Target, an acetyltransferase of the CysE/LacA/LpxA/NodL family from Pseudomonadota: MKSEQISLKPSRPSFSIATKLRLALWLLIQKTLFKYSPSKQLRVFLLNLFGAAVEKNCYISSNAVVYMPWNLRMGERSSIDFDTLVYNLDIVNIGSYVSISYGVNLNTGSHDYTDPYFGLVTRQIQIGSGAFVGADVYIGPGVRIGRMAVIGARSVVVKDLPEDAICVGHPCVPIKRRELVRGADA

Starting binder, a 64-residue minibinder: MEEEFARLDDRLWALRDRSTPSTEPYAGRGREAFFDAEVAGASDDEMLAAMERELDRFEAAIDS

A model of the two together, with the target as the first chain:
Amino acid sequence: MKSEQISLKPSRPSFSIATKLRLALWLLIQKTLFKYSPSKQLRVFLLNLFGAAVEKNCYISSNAVVYMPWNLRMGERSSIDFDTLVYNLDIVNIGSYVSISYGVNLNTGSHDYTDPYFGLVTRQIQIGSGAFVGADVYIGPGVRIGRMAVIGARSVVVKDLPEDAICVGHPCVPIKRRELVRGADA
Amino acid sequence: MEEEFARLDDRLWALRDRSTPSTEPYAGRGREAFFDAEVAGASDDEMLAAMERELDRFEAAIDS
């Protein structure tokens, strides 16, 4: 077969110098002005100043980490709680009225184990409006969470989840439909 | 149920406006309690009561 065609080419280059400098400045801001900010409005302002699209009435905890603000989109009245890591090397698109609890890991990056260089692969995460992401949940690269889905605490989400479902486990799977989905889209 | 949740959720957001760095650990507990109860199969009344108890704790932490 074709095992002899393993490429010896080096891994793709890392981010551009300009991006690395932007990231370095943001990381400094995040551990200073952002972490010690007195108001949620200042935190949203800082994220948007660095290229995020965070809509009105959002809450992001001062000790949550957003790795690359320019890759964050967040609809109105959504929240990201403390100790949550938004590891957004690619777009993380959070809808409106989404609650992301504490200690959550939103990870857009992985390595392609079938690539002989084990290269970095990034894929977007999408979280539908009205969803709830429970404490200490992991959401992996490329996952789409349907609107109004409820993800139970400590779940590991590695595949798309349907709308209006209660989902739990490792791996996370839907276990039943929600009974309280009324008028939530209006 | 939807009206009761909306009232508690509005209270949550008002408390978040009053929160300081020391009270942030409480800021998500109300919604967490509500949805954790839903996952466990609790009744509507139990879900709302769980949320309200956590909002009371959040408010008490802010006021202390």
């Amino acid at each position: 077969m074709k095992s002899e065609q393993i490429s010896l080419k080096p891994s793709r280059p890392s981010f551009s110098i300009a991006t690395k400098l932007r990231l370095a400045l943001w990381l400094l801001i995040q551990k200073t002005l952002f972490k010690y900010s007195p108001s949620k409005q200042l935190r949203v302002f800082l994220l948007n100043l660095f290229g995020a699209a965070v809509e009105k009435n959002c809450y992001i905890s001062s000790n949550a980490v957003v790795y690359m603000p320019w890759n964050l989109r967040m609809g109105e009245r959504s929240s990201i709680d403390f100790d949550t890591l938004v590891y957004n090397l690619d777009i993380v698109n959070i809808g409106s009225y989404v609650s992301i609890s504490y200690g959550v890991n939103l990870n857009t990056g992985s390595h392609d184990y079938t690539d002989p260089y084990f290269g970095l692969v990034t894929r977007q995460i999408q979280i539908g409006s009205g969803a709830f992401v429970g404490a200490d949940v992991y959401i992996g690269p490329g996952v789409r969470i349907g609107r109004m889905a409820v993800i139970g605490a400590r779940s590991v989400v590695v595949k798309d989840l349907p709308e209006d479902a209660i989902c739990v486990g490792h791996p996370c799977v839907p276990i039943k439909r929600r009974e309280l989905v009324r008028g939530a889209d209006a | 149920m939807e009206e009761e949740f909306a009232r508690l959720d509005d209270r949550l957001w008002a408390l978040r406006d009053r929160s300081t760095p020391s009270t942030e650990p409480y800021a998500g507990r109300g919604r967490e309690a509500f949805f954790d109860a839903e996952v466990a199969g609790a009744s509507d009344d139990e879900m709302l009561a769980a949320m309200e108890r956590e909002l009371d704790r959040f408010e008490a932490a802010i006021d202390s």

The target site consists largely of loops, running from Tyr59 and Arg77 past Tyr102 to Phe132, with Lys40, Arg43 and Arg178 contributing positive charge. The binder meets it mainly with its first two helices. All structures and binding effects here are predicted by computation, and none is an experimental result. Each variant is compared with the baseline, the best design up to that point, and mutations are always in the binder.

## Variant 1

Q: In helix 1, Glu2 grazes target Arg182, Gly183 and Ala184, while Ala6 has no lasting contact. Do E2A and A6E improve affinity?

A: Yes, predicted affinity is better, and this variant becomes the baseline. Neither new residue holds a steady contact with the target. Packing shifts elsewhere, with binder Glu32 reaching target Phe132, for example, but the contacts do not clearly explain the gain.

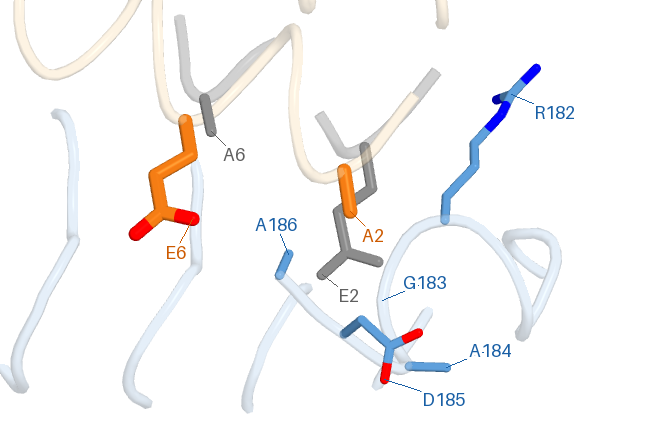
E2A and A6E with target residues Arg182 to Ala186; in close-ups, old side chains are gray, new ones orange and target residues blue. Each close-up shows one of several predicted models, with close polar atoms joined by dashes; the text goes by what most predictions agree on, which may be fewer bonds.

## Variant 2

Q: In helix 2, Glu24 forms a salt bridge with target Arg43 and hydrogen bonds with Ser61 and Ser62, while Arg31 hydrogen-bonds to target Ser99. Is it true that E24Y with R31K leaves binding unaffected?

A: No, predicted binding drops. Lys31 keeps the bond to Ser99, but Tyr24 only rests against Ser62. Losing the carboxylate's polar network is the likelier cause, although the two mutations are not separated.

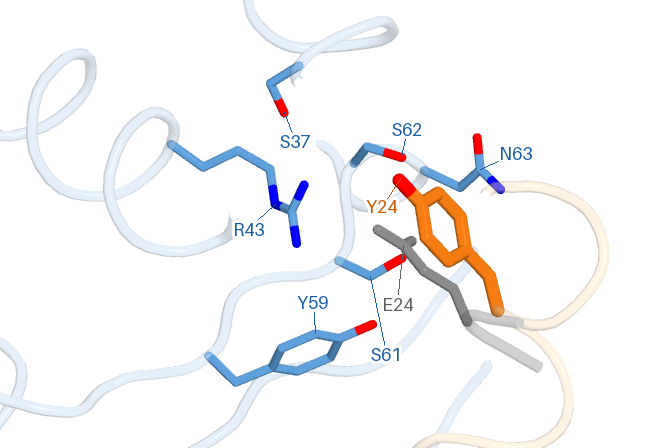
E24Y with target Arg43, Tyr59, Ser61 and Ser62.

## Variant 3

Q: Arg31 lies against target Ser99 and bonds to it, while Ala42, in a binder loop, has no regular partner. What is the verdict on R31S with A42W?

A: Unfavorable: predicted binding is much weaker. The variant cannot be placed reliably on the target, so there are no contacts to interpret. Serine may be too short, or tryptophan may disturb the loop.

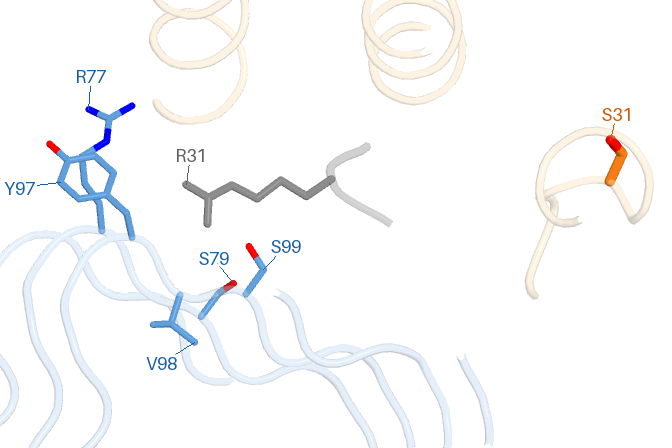
R31S, overlaid on the baseline's pose, with target Arg77, Ser79 and Ser99.

## Variant 4

Q: Asp9 in helix 1 forms a salt bridge with target Arg77, and Phe35 in helix 2 sits against target Phe132 and Val150. Might D9Y with F35Y make a weaker binder?

A: Yes, a far weaker one in the model. Tyr35 keeps both hydrophobic partners. Tyr9 touches Arg77 and bonds to its backbone but cannot pair with its charge, making the lost salt bridge the likelier explanation.

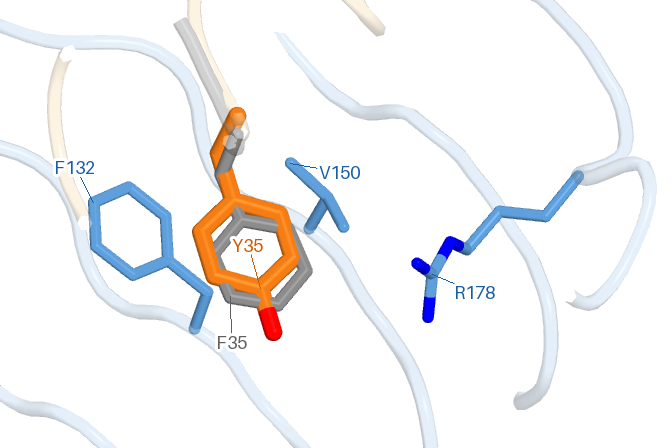
F35Y with target Phe132, Val150 and Arg178.

## Variant 5

Q: Glu32 in helix 2 rests against target Tyr102 and Phe132. After E32Q, how well does the binder bind?

A: Probably better, according to the prediction, and this becomes the baseline. Gln32 keeps both aromatic contacts, adds target Gly134 and Ala135, and hydrogen-bonds to Ser101 and the Ala135 backbone. A neutral amide can both donate and accept hydrogen bonds, and it is probably easier to bury here than a carboxylate. Binder Arg16 also gains a salt bridge to target Asp81.

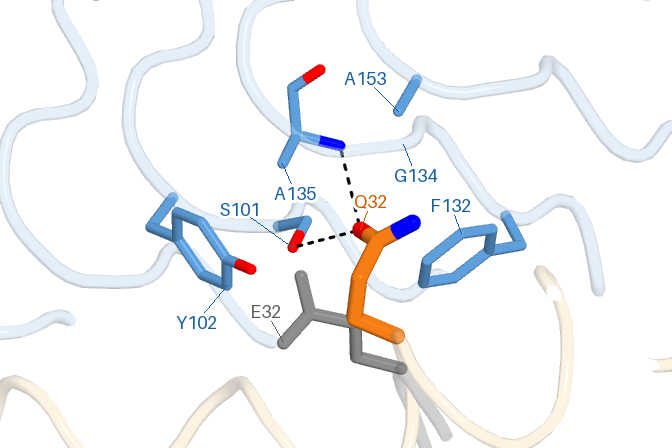
E32Q with target Ser101, Tyr102, Phe132, Gly134 and Ala135.

## Variant 6

Q: In helix 2, Ala27 brushes target Tyr59 and Asp81, and Gly28 brushes target Asp81, Ser101 and Tyr102. Do A27H and G28L improve affinity?

A: No, predicted affinity is much poorer. His27 meets Tyr59 and Leu28 presses on Asp81 and Ser101, while binder Arg16 loses its contacts with target Tyr59, Ser79 and Asp81. The added bulk may crowd a close approach, and leucine is a poor neighbor for a carboxylate, but either mutation could be responsible.

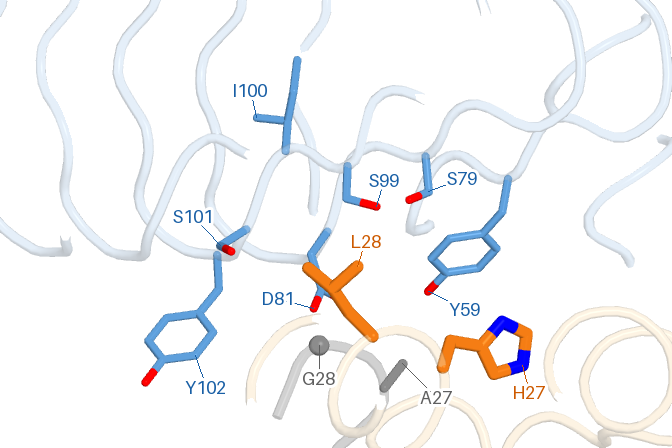
G28L and A27H with target Tyr59, Ser79, Asp81, Ser101 and Tyr102.

## Variant 7

Q: Gln32 lies against target Tyr102 and Phe132 and hydrogen-bonds to Ser101 and the Ala135 backbone. Is it true that Q32I leaves binding unaffected?

A: No, computed binding falls. Ile32 touches Ser101 and both rings, but loses the two hydrogen bonds and the contacts with Gly134 and Ala135. Removing charge is apparently not enough, and the amide's reach and bonding seem to matter.

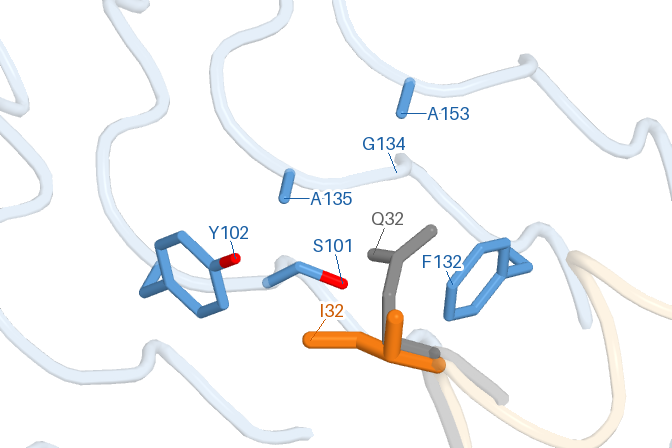
Q32I with target Ser101, Tyr102, Phe132, Gly134 and Ala135.

## Variant 8

Q: In helix 2, Pro25 touches target Phe82, and Arg31 bonds to target Ser99. What is the verdict on P25Q with R31H?

A: Indifferent: no real change is predicted, and the baseline stays. Gln25 still touches Phe82, and His31 preserves the packing and hydrogen bond at Ser99. That contact does not appear to require arginine.

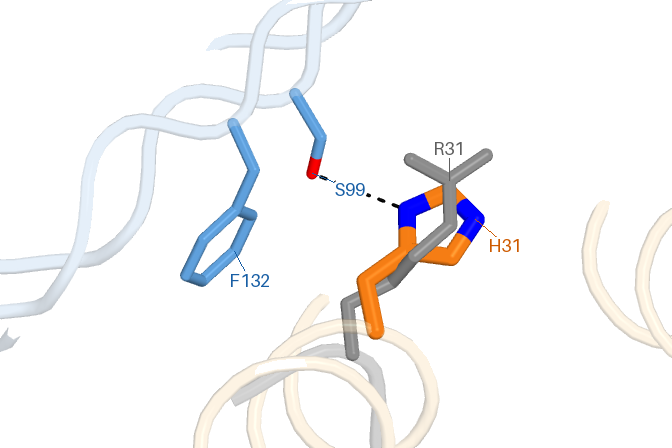
R31H with target Ser99 and Phe132.

## Variant 9

Q: Asp17 in helix 1 forms a salt bridge with target Lys40, and Arg29 in helix 2 only skims target Tyr102. Might D17G with R29Q weaken binding?

A: Yes, the model gives a weaker binder. Gln29 gains packing and a hydrogen bond with Tyr102, but Gly17 hardly reaches Lys40. The lost salt bridge, perhaps with glycine loosening the helix, may outweigh that gain.

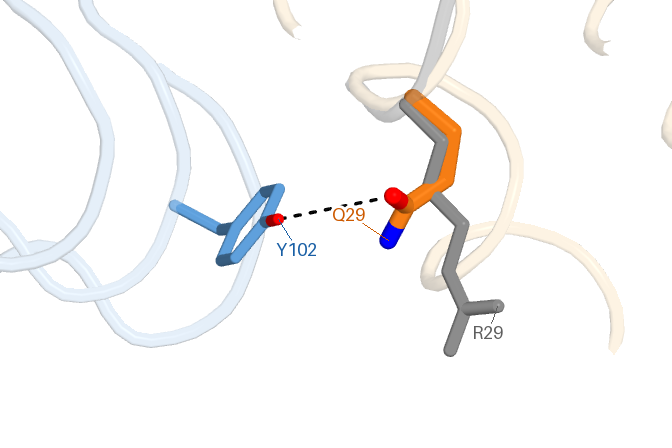
R29Q with target Tyr102.

## Variant 10

Q: Asp10 in helix 1 pairs with target Arg77. Glu38 in helix 2 touches target Ile166 and forms salt bridges with Arg178 and Arg182. After D10F and E38M, how well does the binder bind?

A: About as well as the baseline, by prediction. Phe10 finds no lasting partner, and Met38 keeps only Ile166. These salt bridges seem to add little, possibly because water competes for the charges.

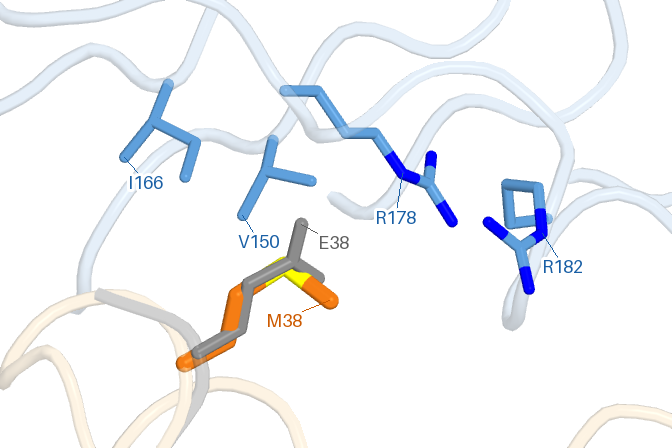
E38M with target Val150, Ile166, Arg178 and Arg182.

## Variant 11

Q: Arg16 in helix 1 touches target Tyr59, bonds to Ser79 and pairs with Asp81, while Glu38 contacts target Ile166, Arg178 and Arg182. Do R16I and E38M improve affinity?

A: No, predicted affinity is about equal. Ile16 lies against Lys40 and Tyr59, and Met38 against Ile166. This packing, along with a hydrogen bond from the binder's Gly28 backbone to Asp81, may offset the lost polar contacts.

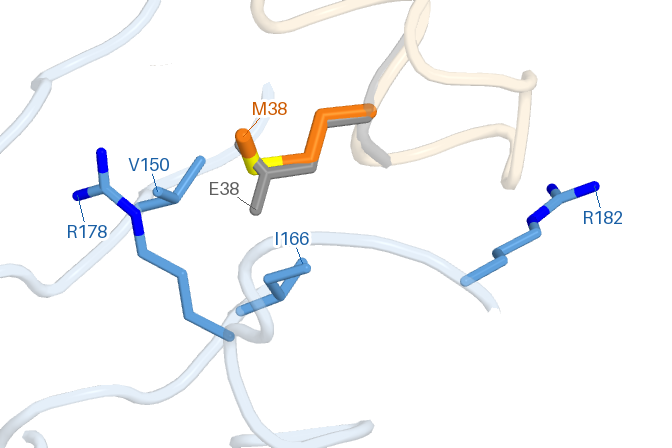
E38M with target Ile166, Arg178 and Arg182.

## Variant 12

Q: Asp10 forms a salt bridge with target Arg77. Is it true that reversing its charge with D10R leaves binding unaffected?

A: Yes, predicted binding is essentially unaffected. Arg10 makes only glancing contact with Arg77. Its flexible side chain can presumably avoid the like charge, while binder Asp9 still supplies an acidic partner.

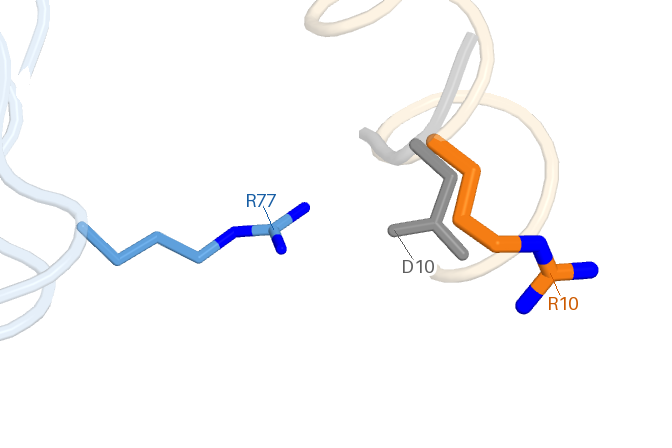
D10R with target Arg77.

## Variant 13

Q: What is the verdict on D10Q, which puts a neutral amide in place of the same partner of target Arg77?

A: Indifferent: the model shows no real change. Gln10 scarcely touches Arg77. With aromatic, basic and neutral polar replacements all tolerated, this salt bridge looks dispensable.

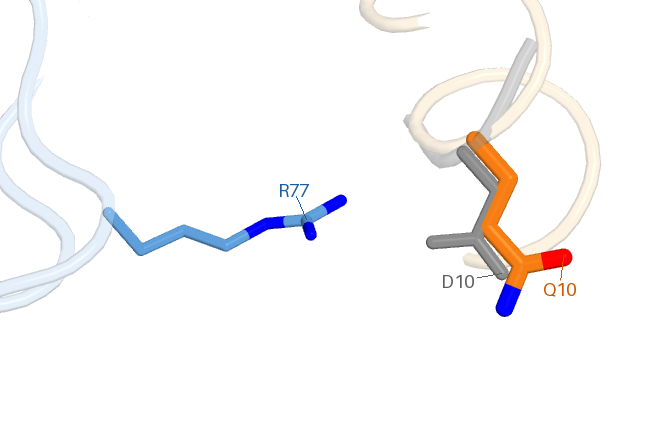
D10Q with target Arg77.

## Variant 14

Q: Ala2, at the start of helix 1, just grazes target Arg182. Might A2M make a weaker binder?

A: Not weaker, just equivalent in the prediction. Met2 only brushes target Asp185, so the longer side chain seems to find nothing to settle into.

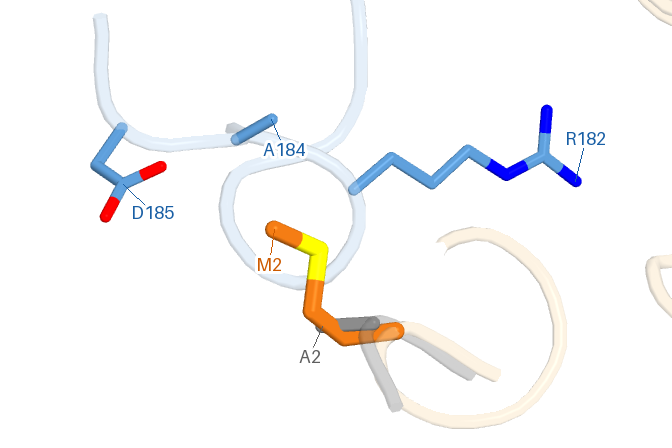
A2M with target Arg182, Ala184 and Asp185.

## Variant 15

Q: Phe5 in helix 1 has no steady target contact, while Glu24 bonds with target Arg43, Ser61 and Ser62. After F5N and E24W, how well does the binder bind?

A: Much less well, the model predicts. Asn5 has no lasting partner either, and Trp24 merely leans on Ser62. Binder Arg16 and Arg31 also lose hydrogen bonds. As with E24Y, a ring seems unable to replace the carboxylate, though F5N could also destabilize the binder's fold.

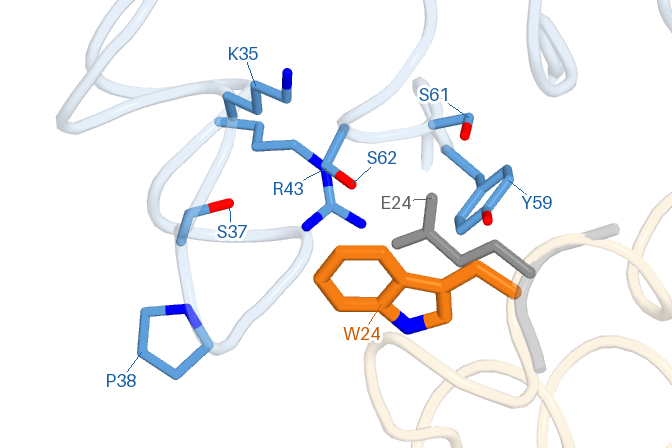
E24W with target Arg43, Tyr59, Ser61 and Ser62.

## Variant 16

Q: Arg16 contacts target Tyr59, Ser79 and Asp81, and Phe35 sits against target Phe132 and Val150. Do R16K and F35Y improve affinity?

A: No, computed affinity is about equal. Lys16 retains only Tyr59, while Tyr35 keeps both partners. Tolerance of F35Y here points toward D9Y as the cause of the large drop in variant 4, although the baseline and accompanying mutation differ.

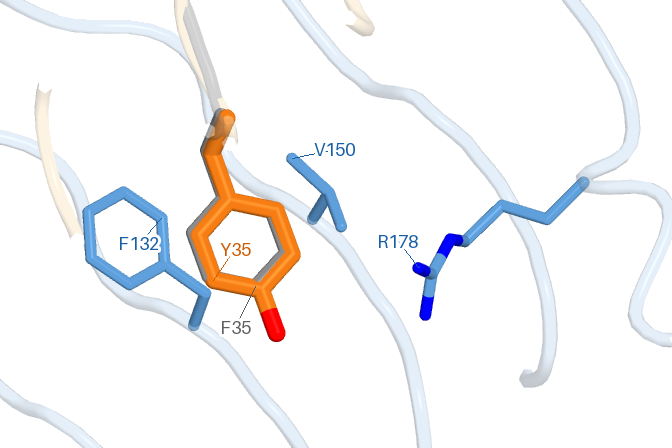
F35Y with target Phe132, Val150 and Arg178.

## Variant 17

Q: Ala2 has only a faint contact with target Arg182. Is it true that A2P leaves binding unaffected?

A: Yes, essentially unaffected in the model. Pro2 has no steady target contact, and proline is generally easy to accommodate at the start of a helix.

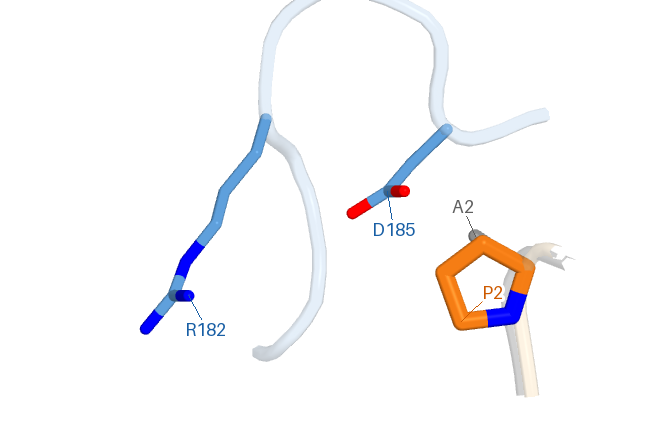
A2P with target Arg182 and Asp185.

## What the predictions favor

The best design is variant 5, which carries E2A, A6E and E32Q and is predicted to bind far better than the start, with a confidently modelled interface.

Final binder: MAEEFERLDDRLWALRDRSTPSTEPYAGRGRQAFFDAEVAGASDDEMLAAMERELDRFEAAIDS

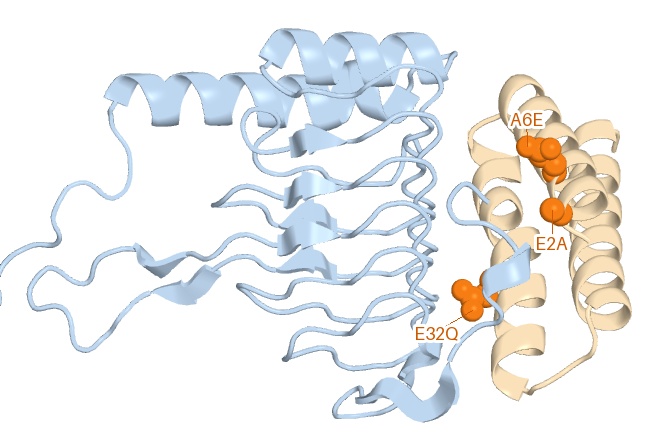
The final complex, with the target pale blue, the binder pale orange and side chains that differ from the start as orange spheres.

The clearest preference is for glutamine at binder position 32, where its amide bonds to target Ser101 and the Ala135 backbone. Both glutamate and isoleucine fare worse. The predictions also favor acidic binder residues facing the target's positive charges: Glu24 at Arg43, Asp9 at Arg77 and Asp17 at Lys40. These are inferences from paired mutations.

Binder position 35 accepts phenylalanine or tyrosine against target Phe132 and Val150, and position 31 accepts arginine or histidine bonding to target Ser99. Binder Trp13 packs around target Tyr59 and Arg77, and binder Val39 against target Ile166, but neither is tested by mutation. Positions 2, 10, 16, 25 and 38 tolerate the replacements tried on the final design, even where salt bridges disappear.

The predictions argue against aromatic rings at binder positions 9 and 24, glycine at 17, added bulk at 27 and 28 together, and combining R31S with A42W.